# Fitting a helical minibinder to an Asp23/Gls24 family protein

The chemical problem at this site is that greasy and charged surfaces lie side by side. The target's helices present leucine, isoleucine and methionine among lysine, arginine and glutamate, so a binder has to cover hydrocarbon without stranding charged groups away from water.

The target is an Asp23/Gls24 family envelope stress response protein from Bacillota, and the binder is an 83-residue miniprotein. All structures and binding effects here are computed predictions, not measurements.

Target sequence: MSEKQILNKISEEIIAMSASRAVLGVPGVNHLSDNLIEKIVGKDSPAKGIKVSKEKDKISIDVFVVVDYGVKIPQLAWDIQTTVKEHVLKIINVKVSAVNIHVQGVSLPKKFRRNDE

Starting binder: MSDKEVEELILLIKVLLKMLEEAFEELGENSPEIPALVREFRKLKRAFAEMEKGKKVSPDELIKLLRALLKVVKELMEFMENQ

The two are predicted to dock like this:
């Protein structure tokens, strides 16, 4: 990894970590999901399920989530987008241009797990 | 500011300190600007250590410290782009 790539990755990692904490604080989010982007990058990241992209001075965040059973997905997606933008700005002073929500799955209710067998 | 936000700030600062220390080790001292940035980094690292000892953790001071560390990252990136 080149020196410029290392420095750029530091900023993106800090943004991704802050975004991850914001996402996990939204009611209805079960957990952040594995995605192909994390596997392609090839490193363990504490910001699982978050991809930060920079184009000139615009920052975009892709969020990959598993949501709780029964949530209203459009409302939850709006809540995640709003919370991430506000949190990253408050903590890091970075304006996020876009937050794209990718719902990877729904956590099944307890009665779908056959623990009594 | 909530206790969870203070915990987040402390975690972000610790990660950033570790990543910058590793970056400075890899970059070496290839120009006069890098030693000045290393000195600024070490001052910020010391300031954080003193905050932890004093147990008077101000959220505003943590935010200022985090942003100062990110400024060091930005200045390093600018130097590397001018190479």

Each trial makes one mutation in the parent sequence, meaning the best binder so far.

## Trial 1: L9G

Leu9, on the binder's first helix, rests against target Ile91. The short version for L9G: likely much worse binding, so the parent sequence stays. The variant has no reliably predicted binding arrangement. Glycine removes the hydrophobic side chain and tends to loosen helices, and either effect could be responsible.

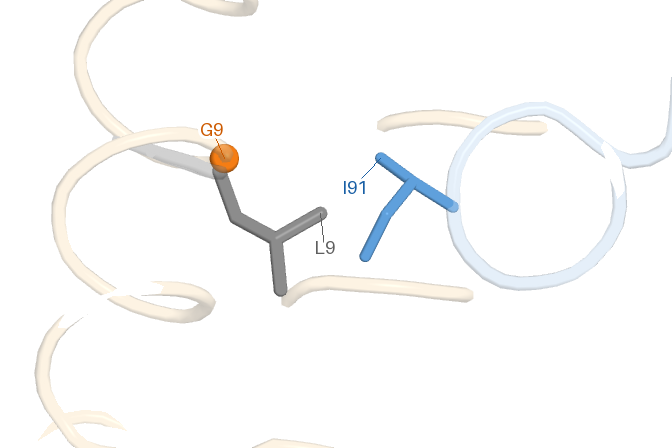
L9G overlaid on the parent's pose, with the old side chain in gray, the new residue in orange and target Ile91 in blue. In every panel, a dashed line is a polar contact in that particular model; the text follows the consensus of the predictions, so the two can differ.

## Trial 2: V15W

Binder Val15, further along helix 1, contacts target Met17. Predicted affinity following V15W turns out far lower, and valine is kept. No convincing complex emerges, probably because the bulky indole cannot fit where the two helices meet.

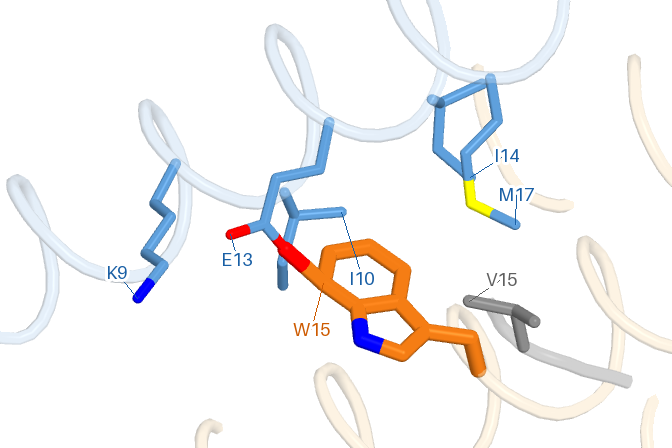
V15W with target Lys9, Ile10, Glu13, Ile14 and Met17.

## Trial 3: M77K

Met77, on binder helix 3, lies against target Leu7 and Asn8. In terms of predicted binding, M77K is an improvement over the parent sequence, and it is carried forward.

Lysine keeps the Leu7 contact and hydrogen-bonds to Asn8, although it sits near the like charge of target Lys54. A plausible reading is that this partly polar spot prefers a polar residue to methionine. The hydrogen bond itself need not be the cause.

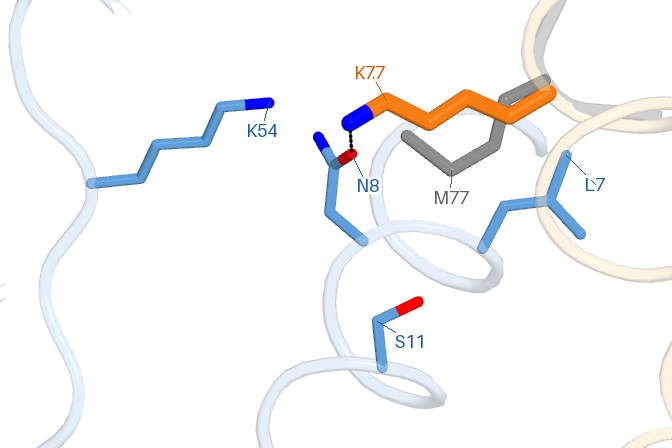
M77K with target Leu7, Asn8, Ser11 and Lys54.

## Trial 4: L66K

Binder Leu66, on helix 3, only grazes target Ile14 and Ile91. Judged against the parent sequence, the L66K variant's modelled hold on the target is far looser, so leucine stays. The variant cannot be placed with confidence. Losing such light contacts hardly explains this, but a charge among hydrophobic residues may disturb the interface or the binder's own core.

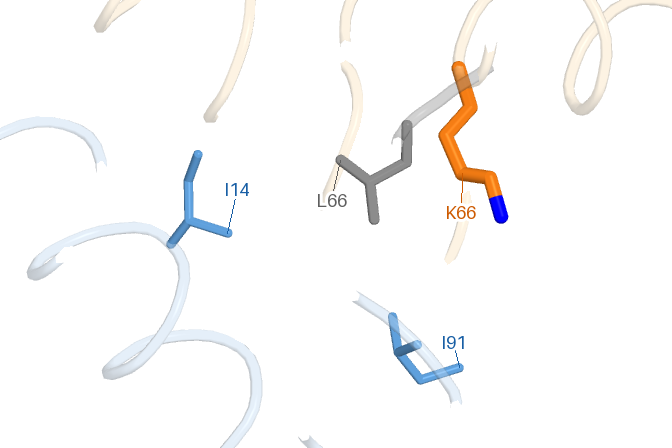
L66K beside target Ile14 and Ile91.

## Trial 5: E8K

Glu8, on binder helix 1, hydrogen-bonds to target Ser18 and His87 and leans against Arg21 and His87. It seems that E8K is strongly unfavorable to predicted binding, and it is dropped. No dependable bound structure is found. Lysine's side chain cannot accept hydrogen bonds as a carboxylate does, and Arg21 probably repels it.

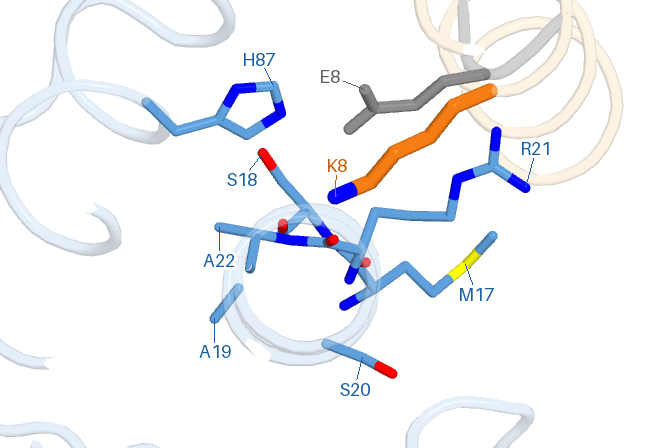
E8K overlaid on the parent's pose, with target residues including Ser18, Arg21 and His87.

## Trial 6: I63K

Binder Ile63, on helix 3, makes marginal contact with target Lys90 and Ile91. Swap in I63K and the design ends up a stronger predicted binder, becoming the new parent sequence.

Lysine touches the same pair just as lightly. Elsewhere, binder Glu8 gains contact with target Ile91, and a backbone hydrogen bond between binder Lys4 and target Arg21 disappears. These shifts do not clearly explain the gain.

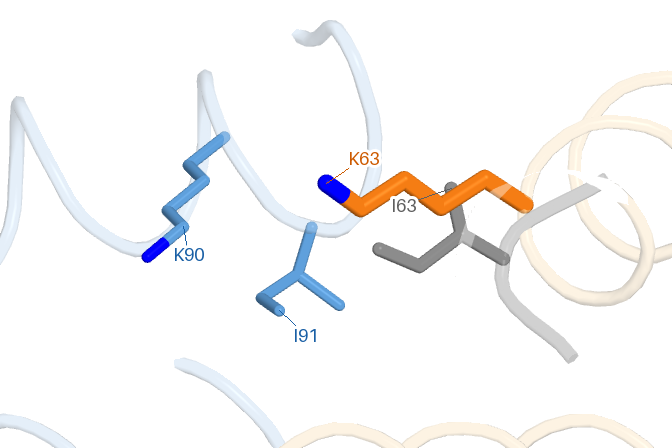
I63K near target Lys90 and Ile91.

## Trial 7: L12I

Leu12, on binder helix 1, sits against target Met17. The short version for L12I: likely worse binding, so leucine remains.

Isoleucine contacts target Ile14 and Ile92 instead, and binder Glu5 gains packing against target Lys90. However, binder Arg67 loses its contact with target Asn93, and binder Lys77 its hydrogen bond to target Asn8. Branching closer to the backbone may change how the whole binder seats.

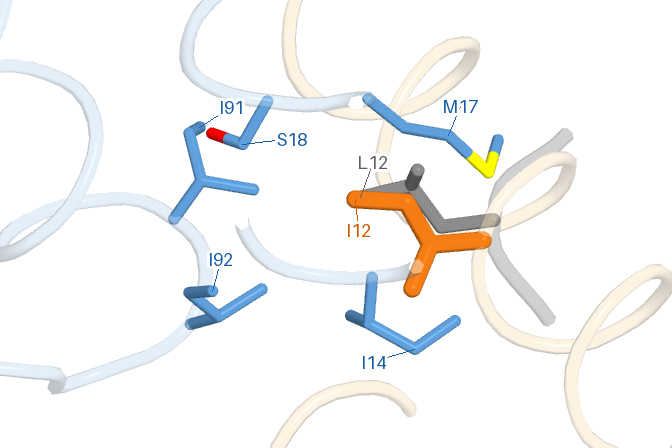
L12I among target Ile14, Met17, Ser18, Ile91 and Ile92.

## Trial 8: K77T

Binder Lys77 touches target Leu7 and hydrogen-bonds to Asn8, with target Lys54 nearby. In terms of computed binding, K77T is neither a clear gain nor a clear loss, and lysine stays.

Threonine only brushes Leu7 and Asn8. Relief of charge repulsion may offset the lost contacts, or the earlier benefit may come mostly from replacing methionine with something polar.

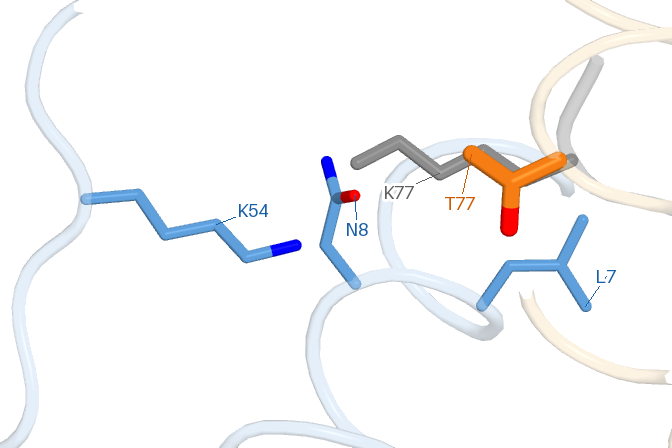
K77T with target Leu7, Asn8 and Lys54.

## Trial 9: E26Y

Glu26, late in binder helix 1, scarcely reaches target Ile6. Predicted affinity following E26Y turns out essentially unchanged, so the mutation is not kept. Tyrosine does settle against Ile6, but a contact at this edge may bury too little surface to matter.

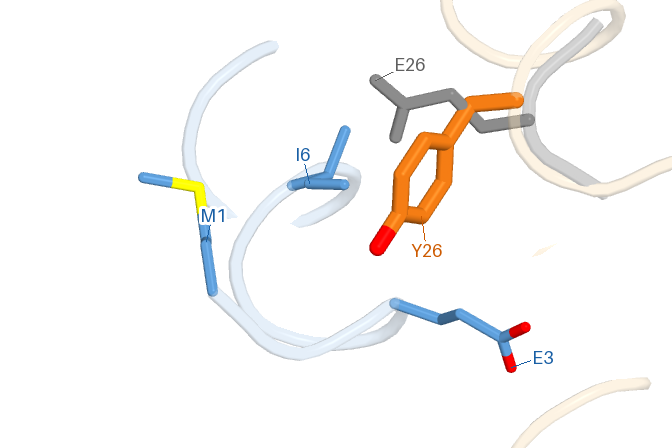
E26Y near target Met1, Glu3 and Ile6.

## Trial 10: L9F

Here binder Leu9, which contacts target Ile91, becomes aromatic. Judged against the parent sequence, the L9F variant's predicted hold is looser, and leucine is retained.

Phenylalanine still meets Ile91, but binder Glu5 loses its own contact with that residue. Taken with L9G, this suggests that the position needs a hydrophobic side chain of about leucine's size and shape.

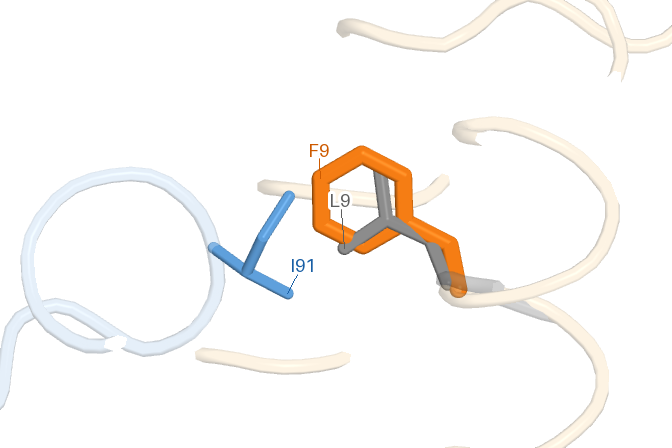
L9F beside target Ile91.

## Trial 11: L11V

Binder Leu11, on helix 1, also lies against target Met17. It seems that L11V is of little consequence for modelled binding, and the parent sequence stands. Valine hardly reaches Met17, and the salt bridge from binder Glu8 to target Arg21 is lost. Binder Leu12 and Val15 may cover Met17 well enough on their own.

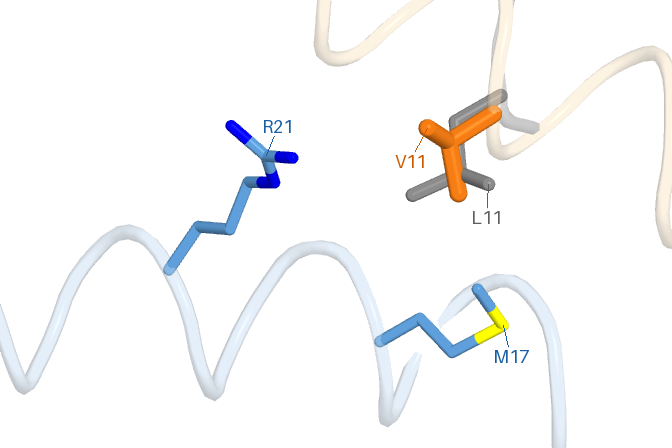
L11V with target Met17 and Arg21.

## Trial 12: R67N

Arg67, on binder helix 3, hydrogen-bonds to the backbone of target Lys90 and touches Asn93 in the adjoining loop. Swap in R67N and the design is expected to bind much like the parent sequence, which is kept. Asparagine only skims target Ile92 and Asn93. Arginine's contacts may be worth little because water competes for them.

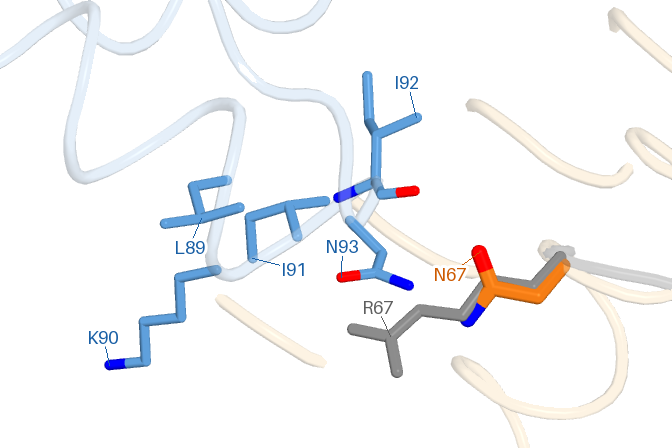
R67N alongside target Leu89 through Asn93.

## Trial 13: L76Q

Binder Leu76, on helix 3, presses against target Leu7. The short version for L76Q: likely worse binding, so it is discarded. Glutamine still touches Leu7, and binder Val73 now does too, so lost contact is not the explanation. More likely, a polar amide is a poor partner for this hydrophobic surface.

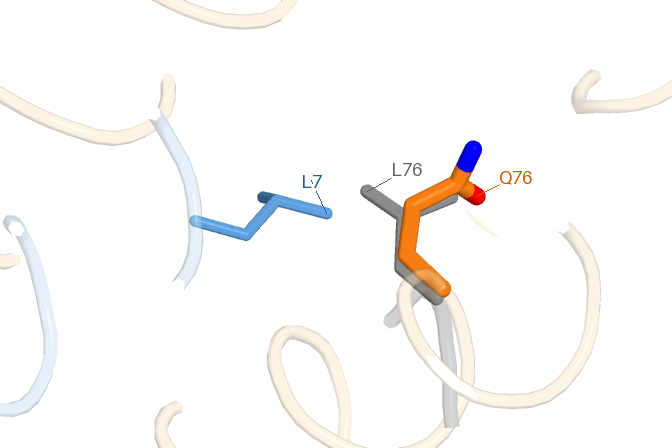
L76Q beside target Leu7.

## Trial 14: V15G

In the current parent sequence, binder Val15 contacts target Ile14 and Met17. Computed affinity following V15G turns out far lower, and valine stays.

Glycine makes no consistent contact. Binder Met19 now reaches Ile14, while binder Leu11 loses Met17. A cavity and a less stable helix are both plausible causes. Since tryptophan also fares badly, the space appears to suit a compact hydrophobic side chain.

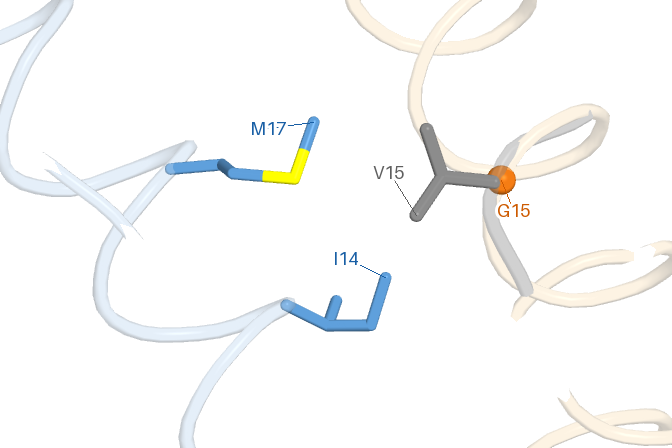
V15G with target Ile14 and Met17.

## Trial 15: A23F

Ala23, on binder helix 1, is just within reach of target Ile6, Leu7 and Ile10. In terms of predicted binding, A23F is an improvement, and it joins the parent sequence.

The ring lies against target Glu3, Ile6 and Leu7. Binder Val73 also gains contact with Leu7, and binder Lys77 hydrogen-bonds to target Ser11. Phenylalanine probably fills hydrophobic space that alanine leaves open.

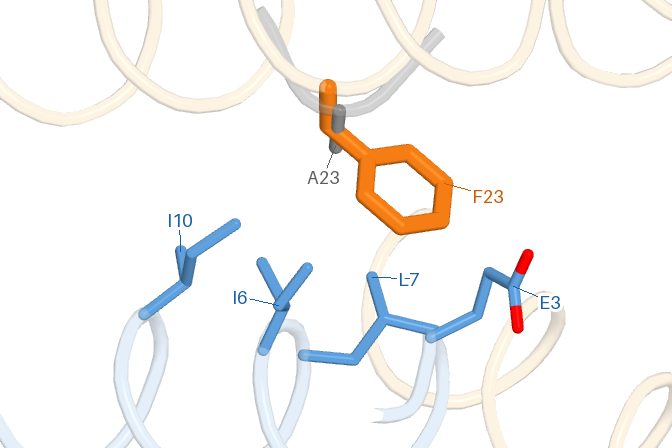
A23F among target Glu3, Ile6, Leu7 and Ile10.

## Trial 16: F23G

This mutation removes the ring of binder Phe23 from target Glu3, Ile6 and Leu7. Judged against the parent sequence, the F23G variant's modelled hold is much looser, so phenylalanine remains.

Glycine has no lasting target contact. Binder Met19 picks up target Lys9, but binder Lys77 loses its packing with Asn8 and its bond to Ser11, and binder Glu81 loses its salt bridge to target Lys4. The ring may therefore help seat this end of both helices.

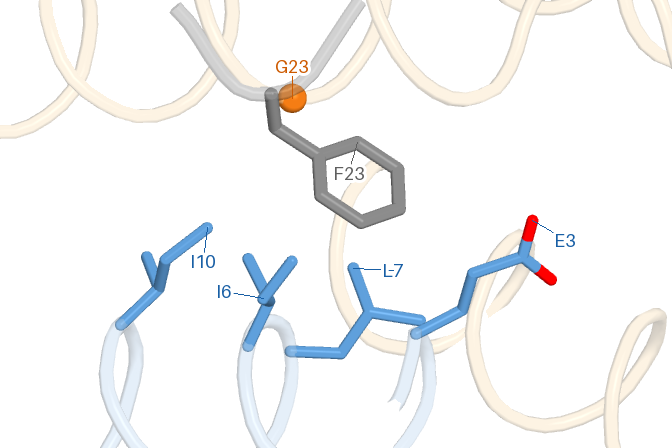
F23G among target Glu3, Ile6, Leu7 and Ile10.

## Trial 17: K77T

With Phe23 in place, binder Lys77 contacts target Leu7 and Asn8 and hydrogen-bonds to Ser11, still near Lys54. It seems that K77T is again inconsequential for predicted binding, and lysine is kept. Threonine retains only a faint contact with Leu7, which suggests that the Ser11 hydrogen bond is dispensable too.

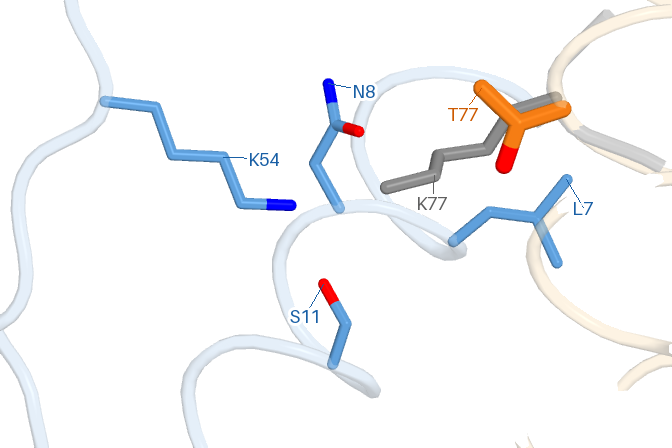
K77T with target Leu7, Asn8, Ser11 and Lys54.

## Trial 18: E81D

Glu81, near the end of binder helix 3, forms a salt bridge with target Lys4. Swap in E81D and the design is predicted to bind about like the parent sequence, so glutamate stays. Aspartate makes the same bridge, presumably because the flexible lysine accommodates a shorter partner.

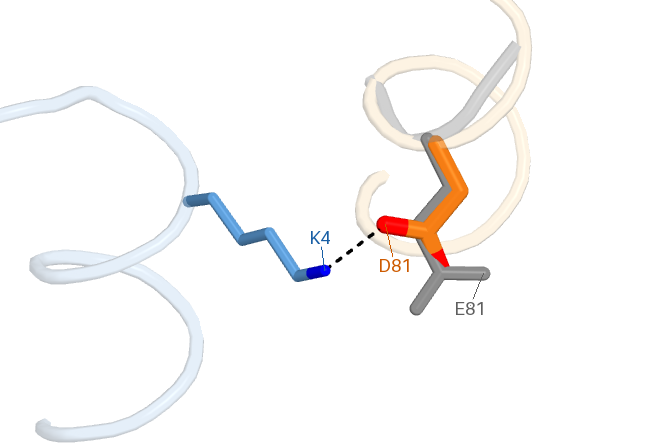
E81D beside target Lys4.

## Trial 19: K4E

The binder's own Lys4, early in helix 1, lightly touches target Arg21. The short version for K4E: likely no change in binding, and it is not adopted. Glutamate also only grazes Arg21, while binder Glu8 loses its salt bridge to that residue. Any benefit from reversing the charge may be small or cancelled by that loss.

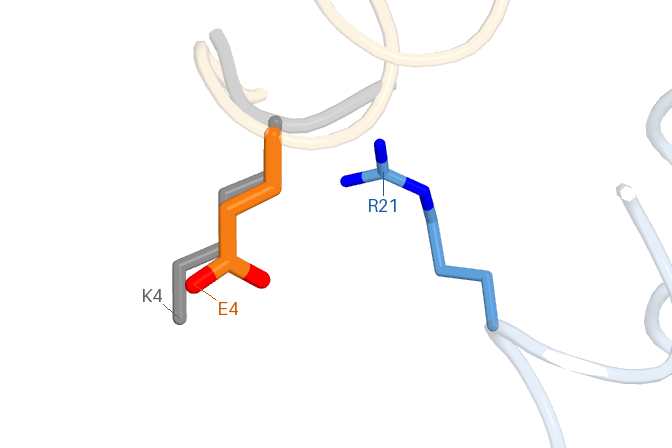
K4E near target Arg21.

## The resulting design

The best design carries A23F, I63K and M77K. It is predicted to bind far better than the starting binder, and its interface is modelled with confidence.

Final binder: MSDKEVEELILLIKVLLKMLEEFFEELGENSPEIPALVREFRKLKRAFAEMEKGKKVSPDELKKLLRALLKVVKELKEFMENQ

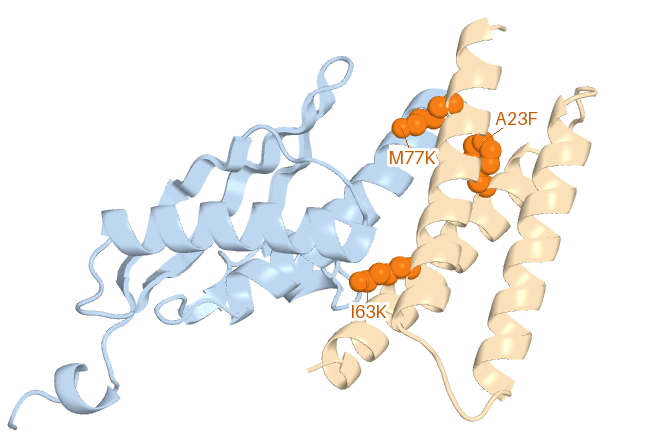
The final complex, with the target in pale blue, the binder in pale orange and the side chains from A23F, I63K and M77K as orange spheres.

## What this target wants from a binder

The predictions favor a closely fitted hydrophobic face on binder helix 1. That means leucine at 9 near target Ile91, leucine at 12 against Met17, compact valine at 15 against Ile14 and Met17, and a large hydrophobic residue such as phenylalanine at 23 against Ile6 and Leu7. On helix 3, they favor leucine at 66 and 76. Binder Leu16 and Met19 also line the interface but are untested.

Among polar positions, the predictions favor keeping binder Glu8 opposite target Ser18, Arg21 and His87. They prefer lysine to isoleucine at 63, and a polar residue at 77, where lysine and threonine do about equally well. Binder positions 4, 11, 26, 67 and 81 tolerate the substitutions tried, so gaining or losing a contact does not always change predicted affinity.

The changes to avoid, by these predictions, are glycine at 9, 15 or 23, aromatic bulk at 9 or 15, isoleucine's branching at 12, a positive charge at 8 or 66, and a polar amide at 76.